# Mutating an antibody Fv against a Sporocytophaga RNA-binding protein

Target, an RNA-binding protein from Sporocytophaga (possibly one domain of it): MYKKPEKIKTPTSRNSDVASLKDCIDDLINVYKLRGRLSEAEITGNWEKIMGKTISSRTEEIYFKDKKLFIKINSAPLKNELSFSKNKIIEKINEAVKSDVVSEIIFL

Starting Fv, with VH and VL each numbered sequentially: VH: EVQLQQSGTVLARPGASVKMSCEASGYTFTKFDIHWLKKRPGQGLEWIGTIIPFIGVTSYNQRFKGKAKLTAVTSTSTAYMELSSLTNEDSAVYYCTRELETGENVDAFEYWGQGTTLTVSS VL: DIQMTQTTSSLSASLGDRVTISCRASQDISNYLTWYQQKPDGTVKLLIYYTSNLQSGVPSRFSGSGSGTDYSLTISNLEQEDVANYFCQQGKELPFTFGGGTKLEIK

Modelled complex:
């Protein structure tokens, strides 16, 4: 069950004059960047659970670049078959992490 | 206790389509791949394909592309195989299997359904 | 496709015997070899995976060995309940493929 994130508690600042609107904006940006990296890490770290053993055992390399998921498959028949299903895979992966993390899949 | 309960014997005519089921129990259905196998008398087993229930993705033996269609319904923990354009060559016993649980990179079949016999005759 | 061959289709042996069933692959399968037992009632049991790992609940009189293209299942101290069809399966490459089986009978 997904809970709404709580607001970030006030950091322990050593001076109040420097704890400005700029600092709050920077904190928000860092939270959104971290959340994106966590979602990407969730996908790559759970690849076997998402795609099953047959596909994961034949996956040599998997990584993200600019919301594109790069996948190197060491079985040509499997790579061809998965290429036909790209949109379905994207939809199900994003649904599983409840976020629009993957915009495109690139088979290497 | 892990069980794979397959649907009953099917009698069909050439050209028809049939859909058989494999109901899983005793484990978390979405954690394991389901494989389908074909056994004809006097011949060895043939691997038809696999379905990944979590995401609904399939991988087929090229020999069965266009013949077999694998699906899964996670809410009922049931995998399905549909065979189309039946001929007498499709007469066989069909098994659903669950992959071996080990943490190794081993593709083996630990649990087997009891089999569904399909007979195609005019 | 990797072809799996069990040259002996039928084997007859006596109670207490040591029996060896062979399986050959058309190319190296790097020990990704599994043995199955199918009883006359049709039920299938995984005996050995990854060439030599005995599955839980399988009697220790069953053992597996081999490498590369040549693999063996050995049944020591043969018992009446061992009457079955034994077949191998390679799990290295898609499509997964199976040997034709060796039927074991007690004479």
């Amino acid at each position: 069950m997904y809970k709404k994130p709580e607001k970030i508690k006030t950091p322990t600042s050593r001076n109040s004059d420097v704890a400005s609107l700029k600092d709050c904006i920077d904190d928000l940006i860092n939270v959104y960047k971290l959340r994106g990296r966590l979602s990407e890490a969730e996908i790559t770290g759970n690849w076997e659970k998402i795609m099953g053993k047959t596909i994961s055992s034949r996956t040599e390399e998997i990584y993200f670049k600019d919301k594109k998921l790069f996948i190197k498959i060491n079985s040509a028949p499997l790579k061809n078959e998965l290429s036909f299903s790209k949109n379905k895979i994207i939809e199900k992966i994003n649904e599983a992490v409840k976020s629009d993390v993957v915009s495109e899949i690139i088979f290497l | 206790e892990v069980q794979l309960q397959q649907s009953g014997t099917v009698l069909a005519r050439p050209g028809a389509s049939v859909k058989m089921s494999c109901e899983a129990s005793g484990y978390t259905f979405t954690k394991f791949d389901i494989h389908w196998l074909k056994k004809r008398p006097g011949q060895g087993l043939e691997w038809i394909g696999t379905i990944i229930p979590f995401i609904g993705v399939t991988s087929y033996n090229q020999r069965f592309k266009g013949k077999a269609k694998l699906t899964a319904v996670t809410s009922t923990s049931t995998a399905y195989m549909e065979l189309s354009s039946l001929t007498n060559e499709d007469s066989a016993v069909y098994y659903c299997t669950r992959e071996l649980e080990t943490g190794e990179n081993v593709d083996a079949f630990e649990y087997w359904g009891q089999g569904t016999t399909l007979t195609v005759s005019s | 496709d990797i072809q799996m061959t069990q040259t002996t289709s039928s084997l007859s042996a006596s109670l207490g015997d040591r029996v060896t069933i062979s399986c050959r692959a058309s190319q190296d399968i790097s020990n990704y070899l599994t043995w199955y037992q199918q009883k006359p009632d049709g039920t299938v049991k995984l005996l050995i995976y990854y060439t030599s790992n005995l599955q839980s609940g399988v009697p220790s009189r069953f053992s597996g060995s081999g490498s590369g293209t040549d693999y063996s299942l050995t049944i020591s101290n043969l018992e009446q309940e061992d009457v079955a069809n034994y077949f191998c399966q390679q799990g290295k490459e898609l499509p997964f493929t199976f040997g034709g089986g060796t039927k074991l009978e007690i004479k």

All structures and binding effects here are computed predictions, not experimental measurements.

## T to R at VH position 58

Does this mutation reduce predicted binding?

Result: Yes, it reduces it. Threonine grazes target E81, whereas arginine brings a positive charge near target K88, and VH S59 and Y60 lose their hydrogen bonds to E81. Both repulsion and bulk may contribute.

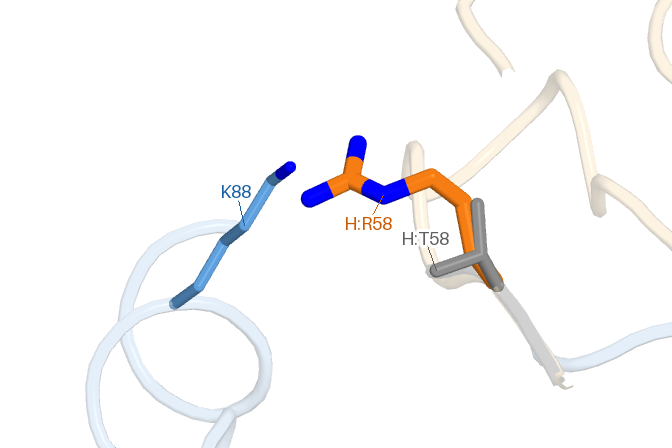
VH T58R near target K88, with the old side chain gray, the new one orange and the target blue. In every panel, a dashed line is a polar contact in that particular model; the text follows the consensus of the predictions, so the two can differ.

## G to Q at VH position 56

What does glutamine do to predicted affinity?

Result: It leaves it about the same. The hydrogen bond to target K88 persists, as it comes from the binder's backbone. The starting Fv remains the best design so far.

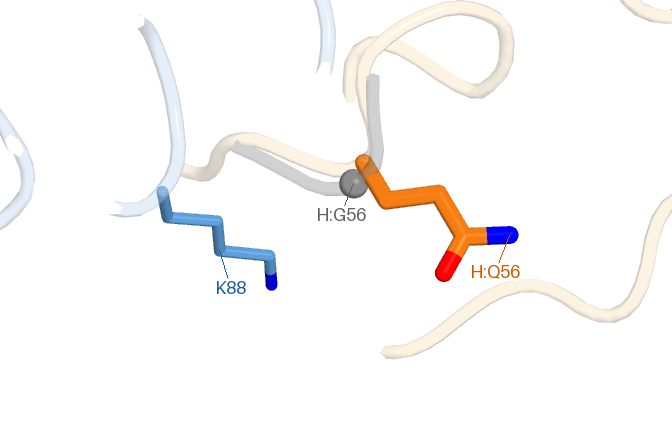
VH G56Q beside target K88.

## E to D at VH positions 99 and 104

After these two mutations, how well does the candidate bind?

Result: Probably better than before, and both are carried forward. The shorter acids draw back from target K53: position 99 now only brushes it, and 104 loses its faint contact. VH T102 gains a backbone hydrogen bond to K53, perhaps because the loop settles differently. This candidate cannot separate the two effects.

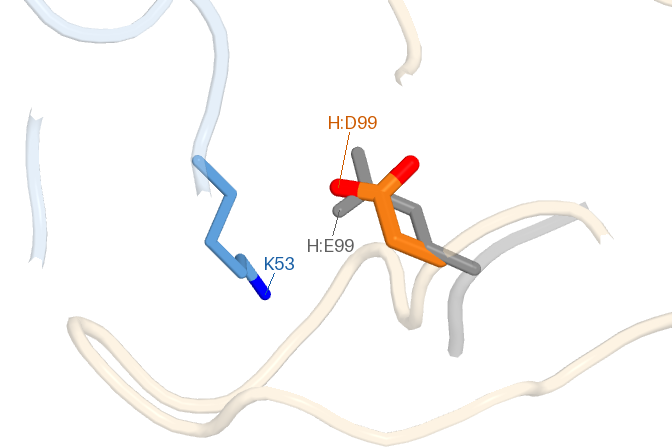
VH E99D beside target K53.

## K to Y at VL position 92

Does tyrosine make this Fv a weaker binder?

Result: Yes, it is predicted to be weaker. Either residue bonds to target R58 through its backbone, so the contacts do not explain the drop.

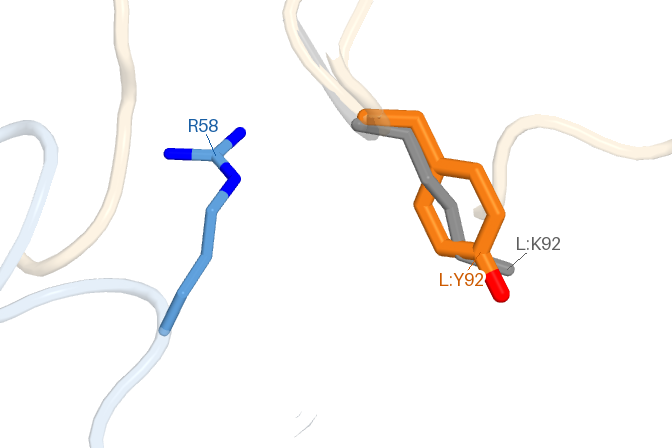
VL K92Y beside target R58.

## E to V at VH position 101

Does valine reduce modelled binding?

Result: Yes, greatly. Both residues only graze target K53, leaving the loss unexplained by contacts. Glutamate's charge may suit this lysine-rich region, or valine may distort the loop.

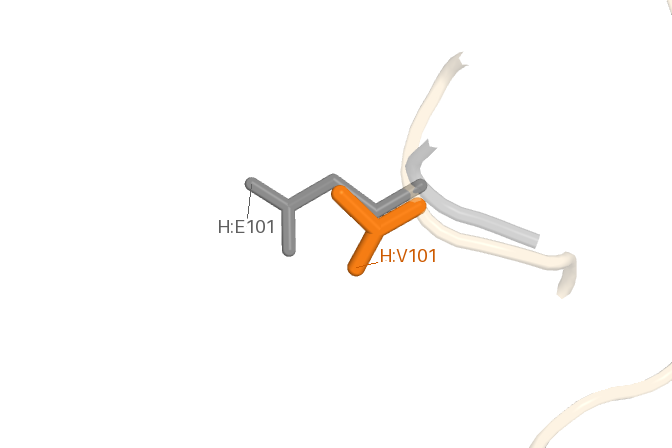
Close-up of VH E101V.

## V to L at VH position 57, L to Q at VL position 94

What does this pair do to expected affinity?

Result: It reduces it sharply. Previously, VH V57 rested against target I89, and VL L94 against target T54 and R58. The candidate cannot be placed reliably on the target, so its contacts are unknown, and neither mutation can be blamed alone.

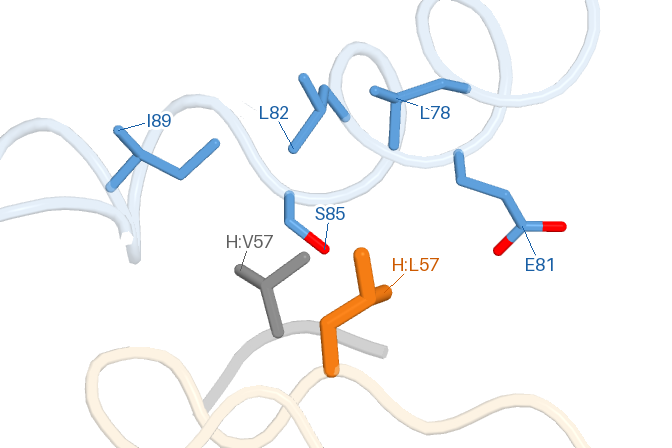
VH V57L with target L78, E81, L82, S85 and I89.

## S to Y at VH position 59

With tyrosine here, how well does the Fv bind?

Result: Probably better than before, making this the best design so far. Serine hardly reaches target L78 and E81. Tyrosine lies against both, plus target T54 and I55, and hydrogen-bonds to T54. VH D107 also engages T54, while VH D33 loses contacts with target residues 52 to 54. The ring likely fills space between helices that serine leaves empty.

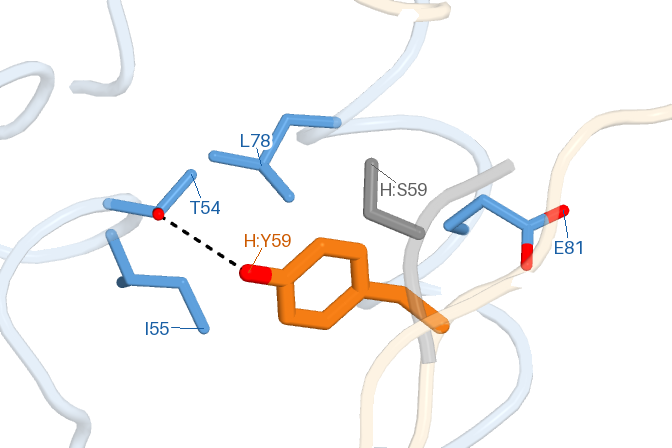
VH S59Y among target T54, I55, L78 and E81.

## D to E at VH position 104

Does restoring glutamate make the Fv a weaker binder?

Result: No, predicted binding is essentially unchanged, and aspartate stays. Glutamate recovers only a glancing contact with target K53. This suggests that the earlier paired gain came mainly from position 99.

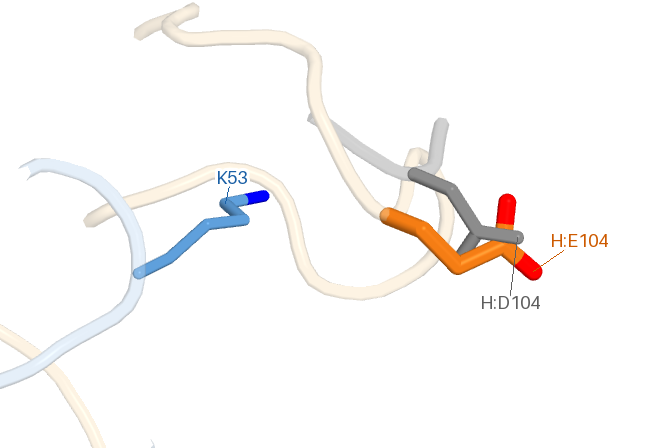
VH D104E near target K53.

## F to V at VL position 96

Does valine here reduce predicted binding?

Result: Yes, it does. Phenylalanine lightly touches target T54 and R58, while valine makes no lasting contact. VH V106 also loses its backbone hydrogen bond to target K53, so the ring may support the neighbouring VH loop.

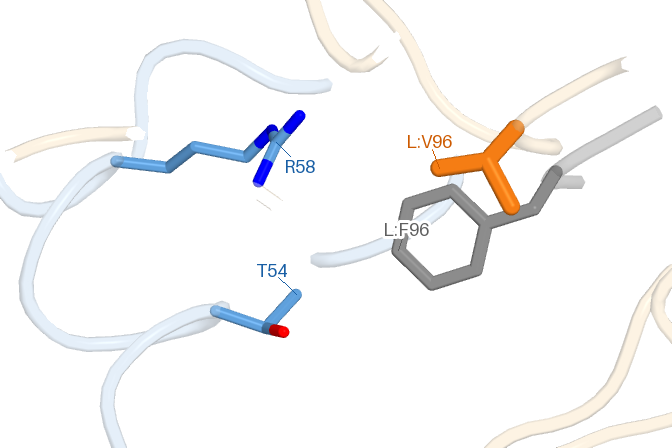
VL F96V with target T54 and R58.

## T to L at VH position 58

What does leucine do to computed affinity?

Result: It lowers it. Threonine now skims target S85, and leucine skims S85 and E81, which explains little. Since both arginine and uncharged leucine fare worse, this position may prefer threonine's small, branched shape.

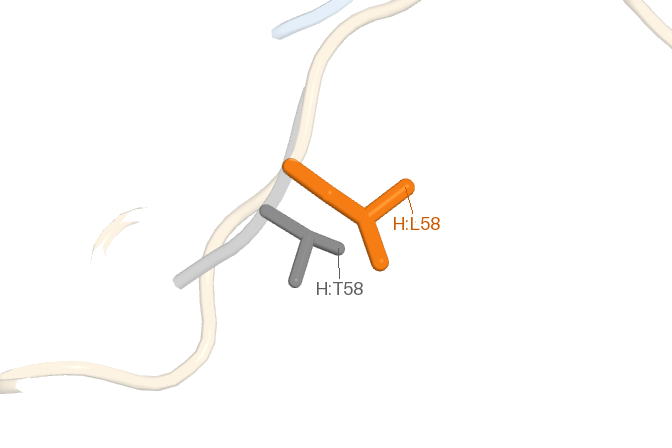
Close-up of VH T58L.

## L to I at VL position 94

After this mutation, how well does the candidate bind?

Result: Probably better than before, and it becomes the best design so far. Leucine contacts target L78, while isoleucine reaches both P77 and L78. Next door, VL E93 gains contact with P77 and a hydrogen bond to target S75. Isoleucine's earlier branching seems to fit this nonpolar patch better.

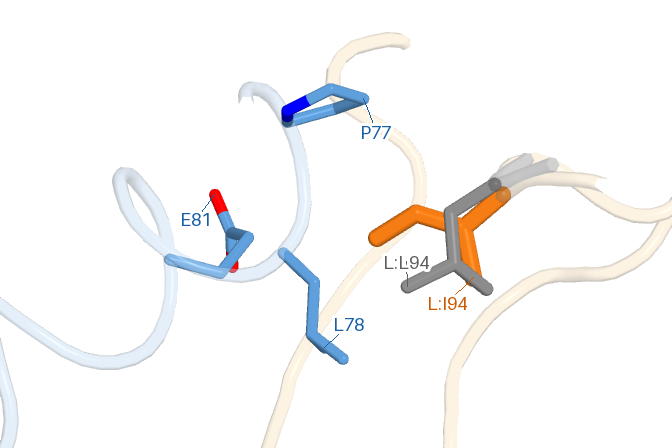
VL L94I with target P77, L78 and E81.

## N to Y at VL position 31

Does this mutation make a weaker binder?

Result: No, modelled binding stays about level. Neither residue holds a contact with the target. Hydrogen bonds to target K53 shift from VH L100 and V106 to VH T102 and N105, apparently an even trade.

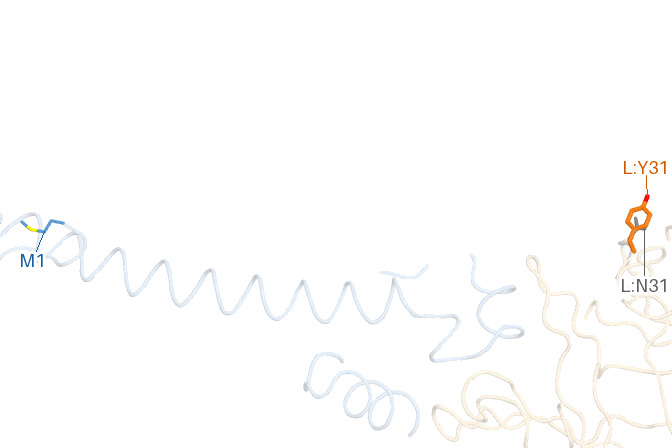
VL N31Y with target M1.

## G to L at VH position 56

Does leucine here reduce expected binding?

Result: No, binding holds. As with glutamine, the backbone hydrogen bond to target K88 survives, and the side chain seems to add little.

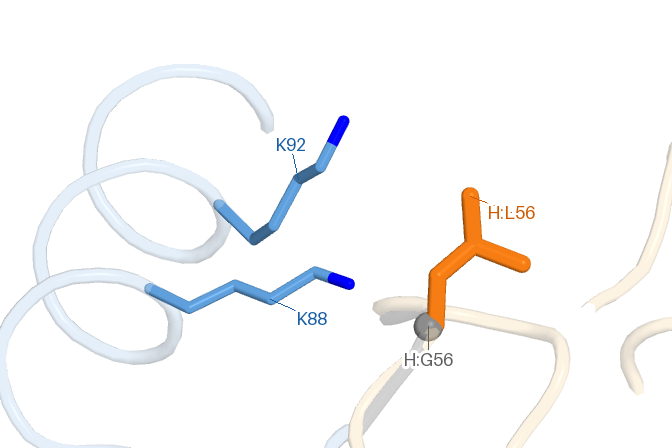
VH G56L near target K88 and K92.

## N to H at VH position 105

What does histidine do to predicted affinity?

Result: It leaves it much as it was. Both polar side chains sit against target S57, and an added contact between VL E93 and target S75 brings no clear benefit.

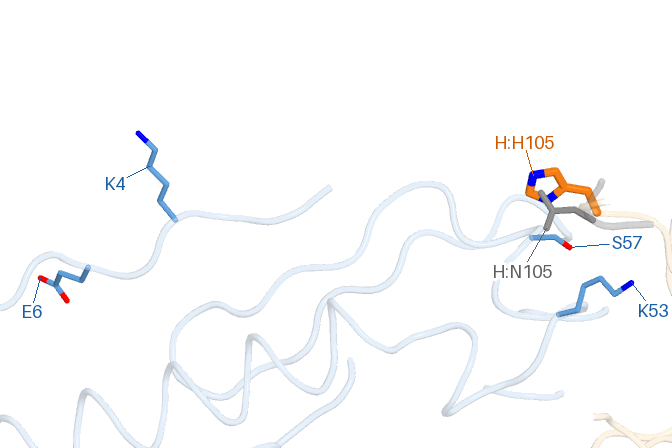
VH N105H with target K4, E6, K53 and S57.

## I to P at VH position 52, G to Y at VH position 103

After both mutations, how well does the Fv bind?

Result: Probably about as well as before, although it sits differently on the target. Proline keeps isoleucine's nonpolar contact with target M51, while tyrosine loses glycine's slight touch on target K53. VH D33 regains contacts with target G52 and K53, without a net gain.

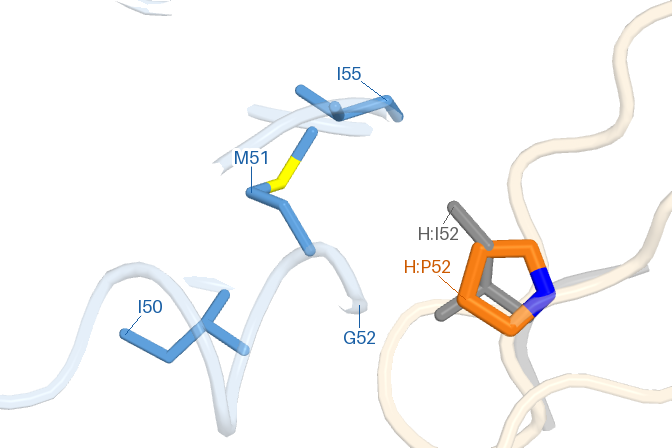
VH I52P with target I50, M51, G52 and I55.

## S to R at VL position 30

Does arginine make this Fv a weaker binder?

Result: No, computed binding hardly changes, probably because neither residue consistently touches the target.

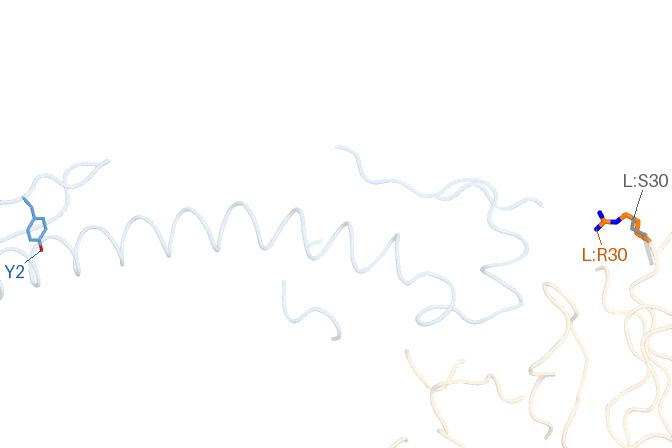
VL S30R with target Y2.

## G to L at VH position 56, G to Y at VH position 103

Do these mutations together reduce predicted binding?

Result: No, binding holds. Position 56 keeps its backbone bond to target K88, and position 103 again gives up only a marginal contact with target K53. Neither mutation is carried forward.

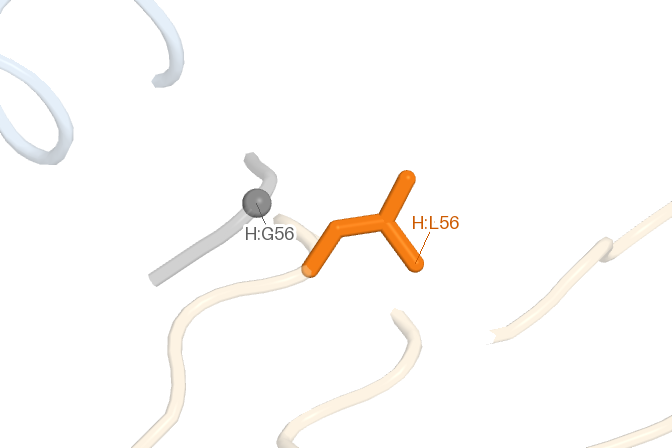
Close-up of VH G56L.

## The final design

The best design overall carries VH E99D, E104D and S59Y, plus VL L94I. It is predicted to bind far better than the starting Fv, with a confidently modelled interface.

Final sequence: VH: EVQLQQSGTVLARPGASVKMSCEASGYTFTKFDIHWLKKRPGQGLEWIGTIIPFIGVTYYNQRFKGKAKLTAVTSTSTAYMELSSLTNEDSAVYYCTRDLETGDNVDAFEYWGQGTTLTVSS VL: DIQMTQTTSSLSASLGDRVTISCRASQDISNYLTWYQQKPDGTVKLLIYYTSNLQSGVPSRFSGSGSGTDYSLTISNLEQEDVANYFCQQGKEIPFTFGGGTKLEIK

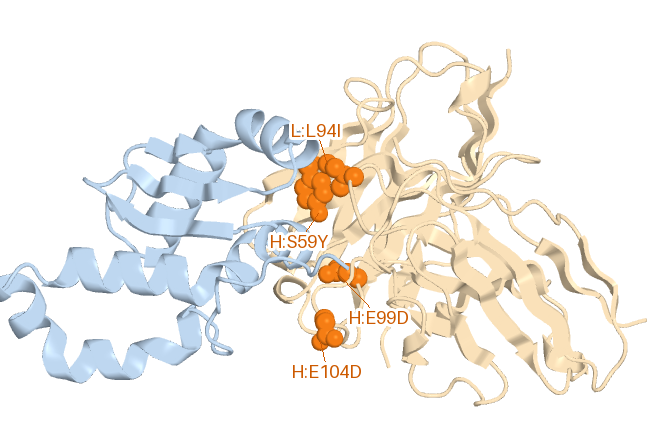
The final complex, with the target pale blue, the binder pale orange and the mutated side chains as orange spheres.

## What this target wants from a binder

The predictions favor nonpolar side chains against the target's helices. VH I52, F54, I55 and V57 cover target K49 to M51, K88, I89 and K92. VH position 59 benefits from tyrosine, whose ring spans target T54, I55, L78 and E81 and whose hydroxyl can hydrogen-bond. VL position 94 does best with isoleucine against target P77 and L78.

Polar contacts complete the modelled interface. An acid at VH 107 pairs with target R58, a base at VH 65 pairs with target E81, and VL E93 bonds to target S75. The binder's backbone supplies hydrogen bonds from VH 100 and 106 to target K53, VH 56 to K88, VH 60 to E81, and VL 91 and 92 to R58. At VH 99, aspartate appears preferable to glutamate.

The mutations tried at VH 56, 103, 104 and 105 and VL 30 and 31 seem to matter little. The predictions argue against larger residues at VH 58, valine at VH 101 or VL 96, tyrosine at VL 92, and combining leucine at VH 57 with glutamine at VL 94. Even a side chain that scarcely meets the target can be costly to replace.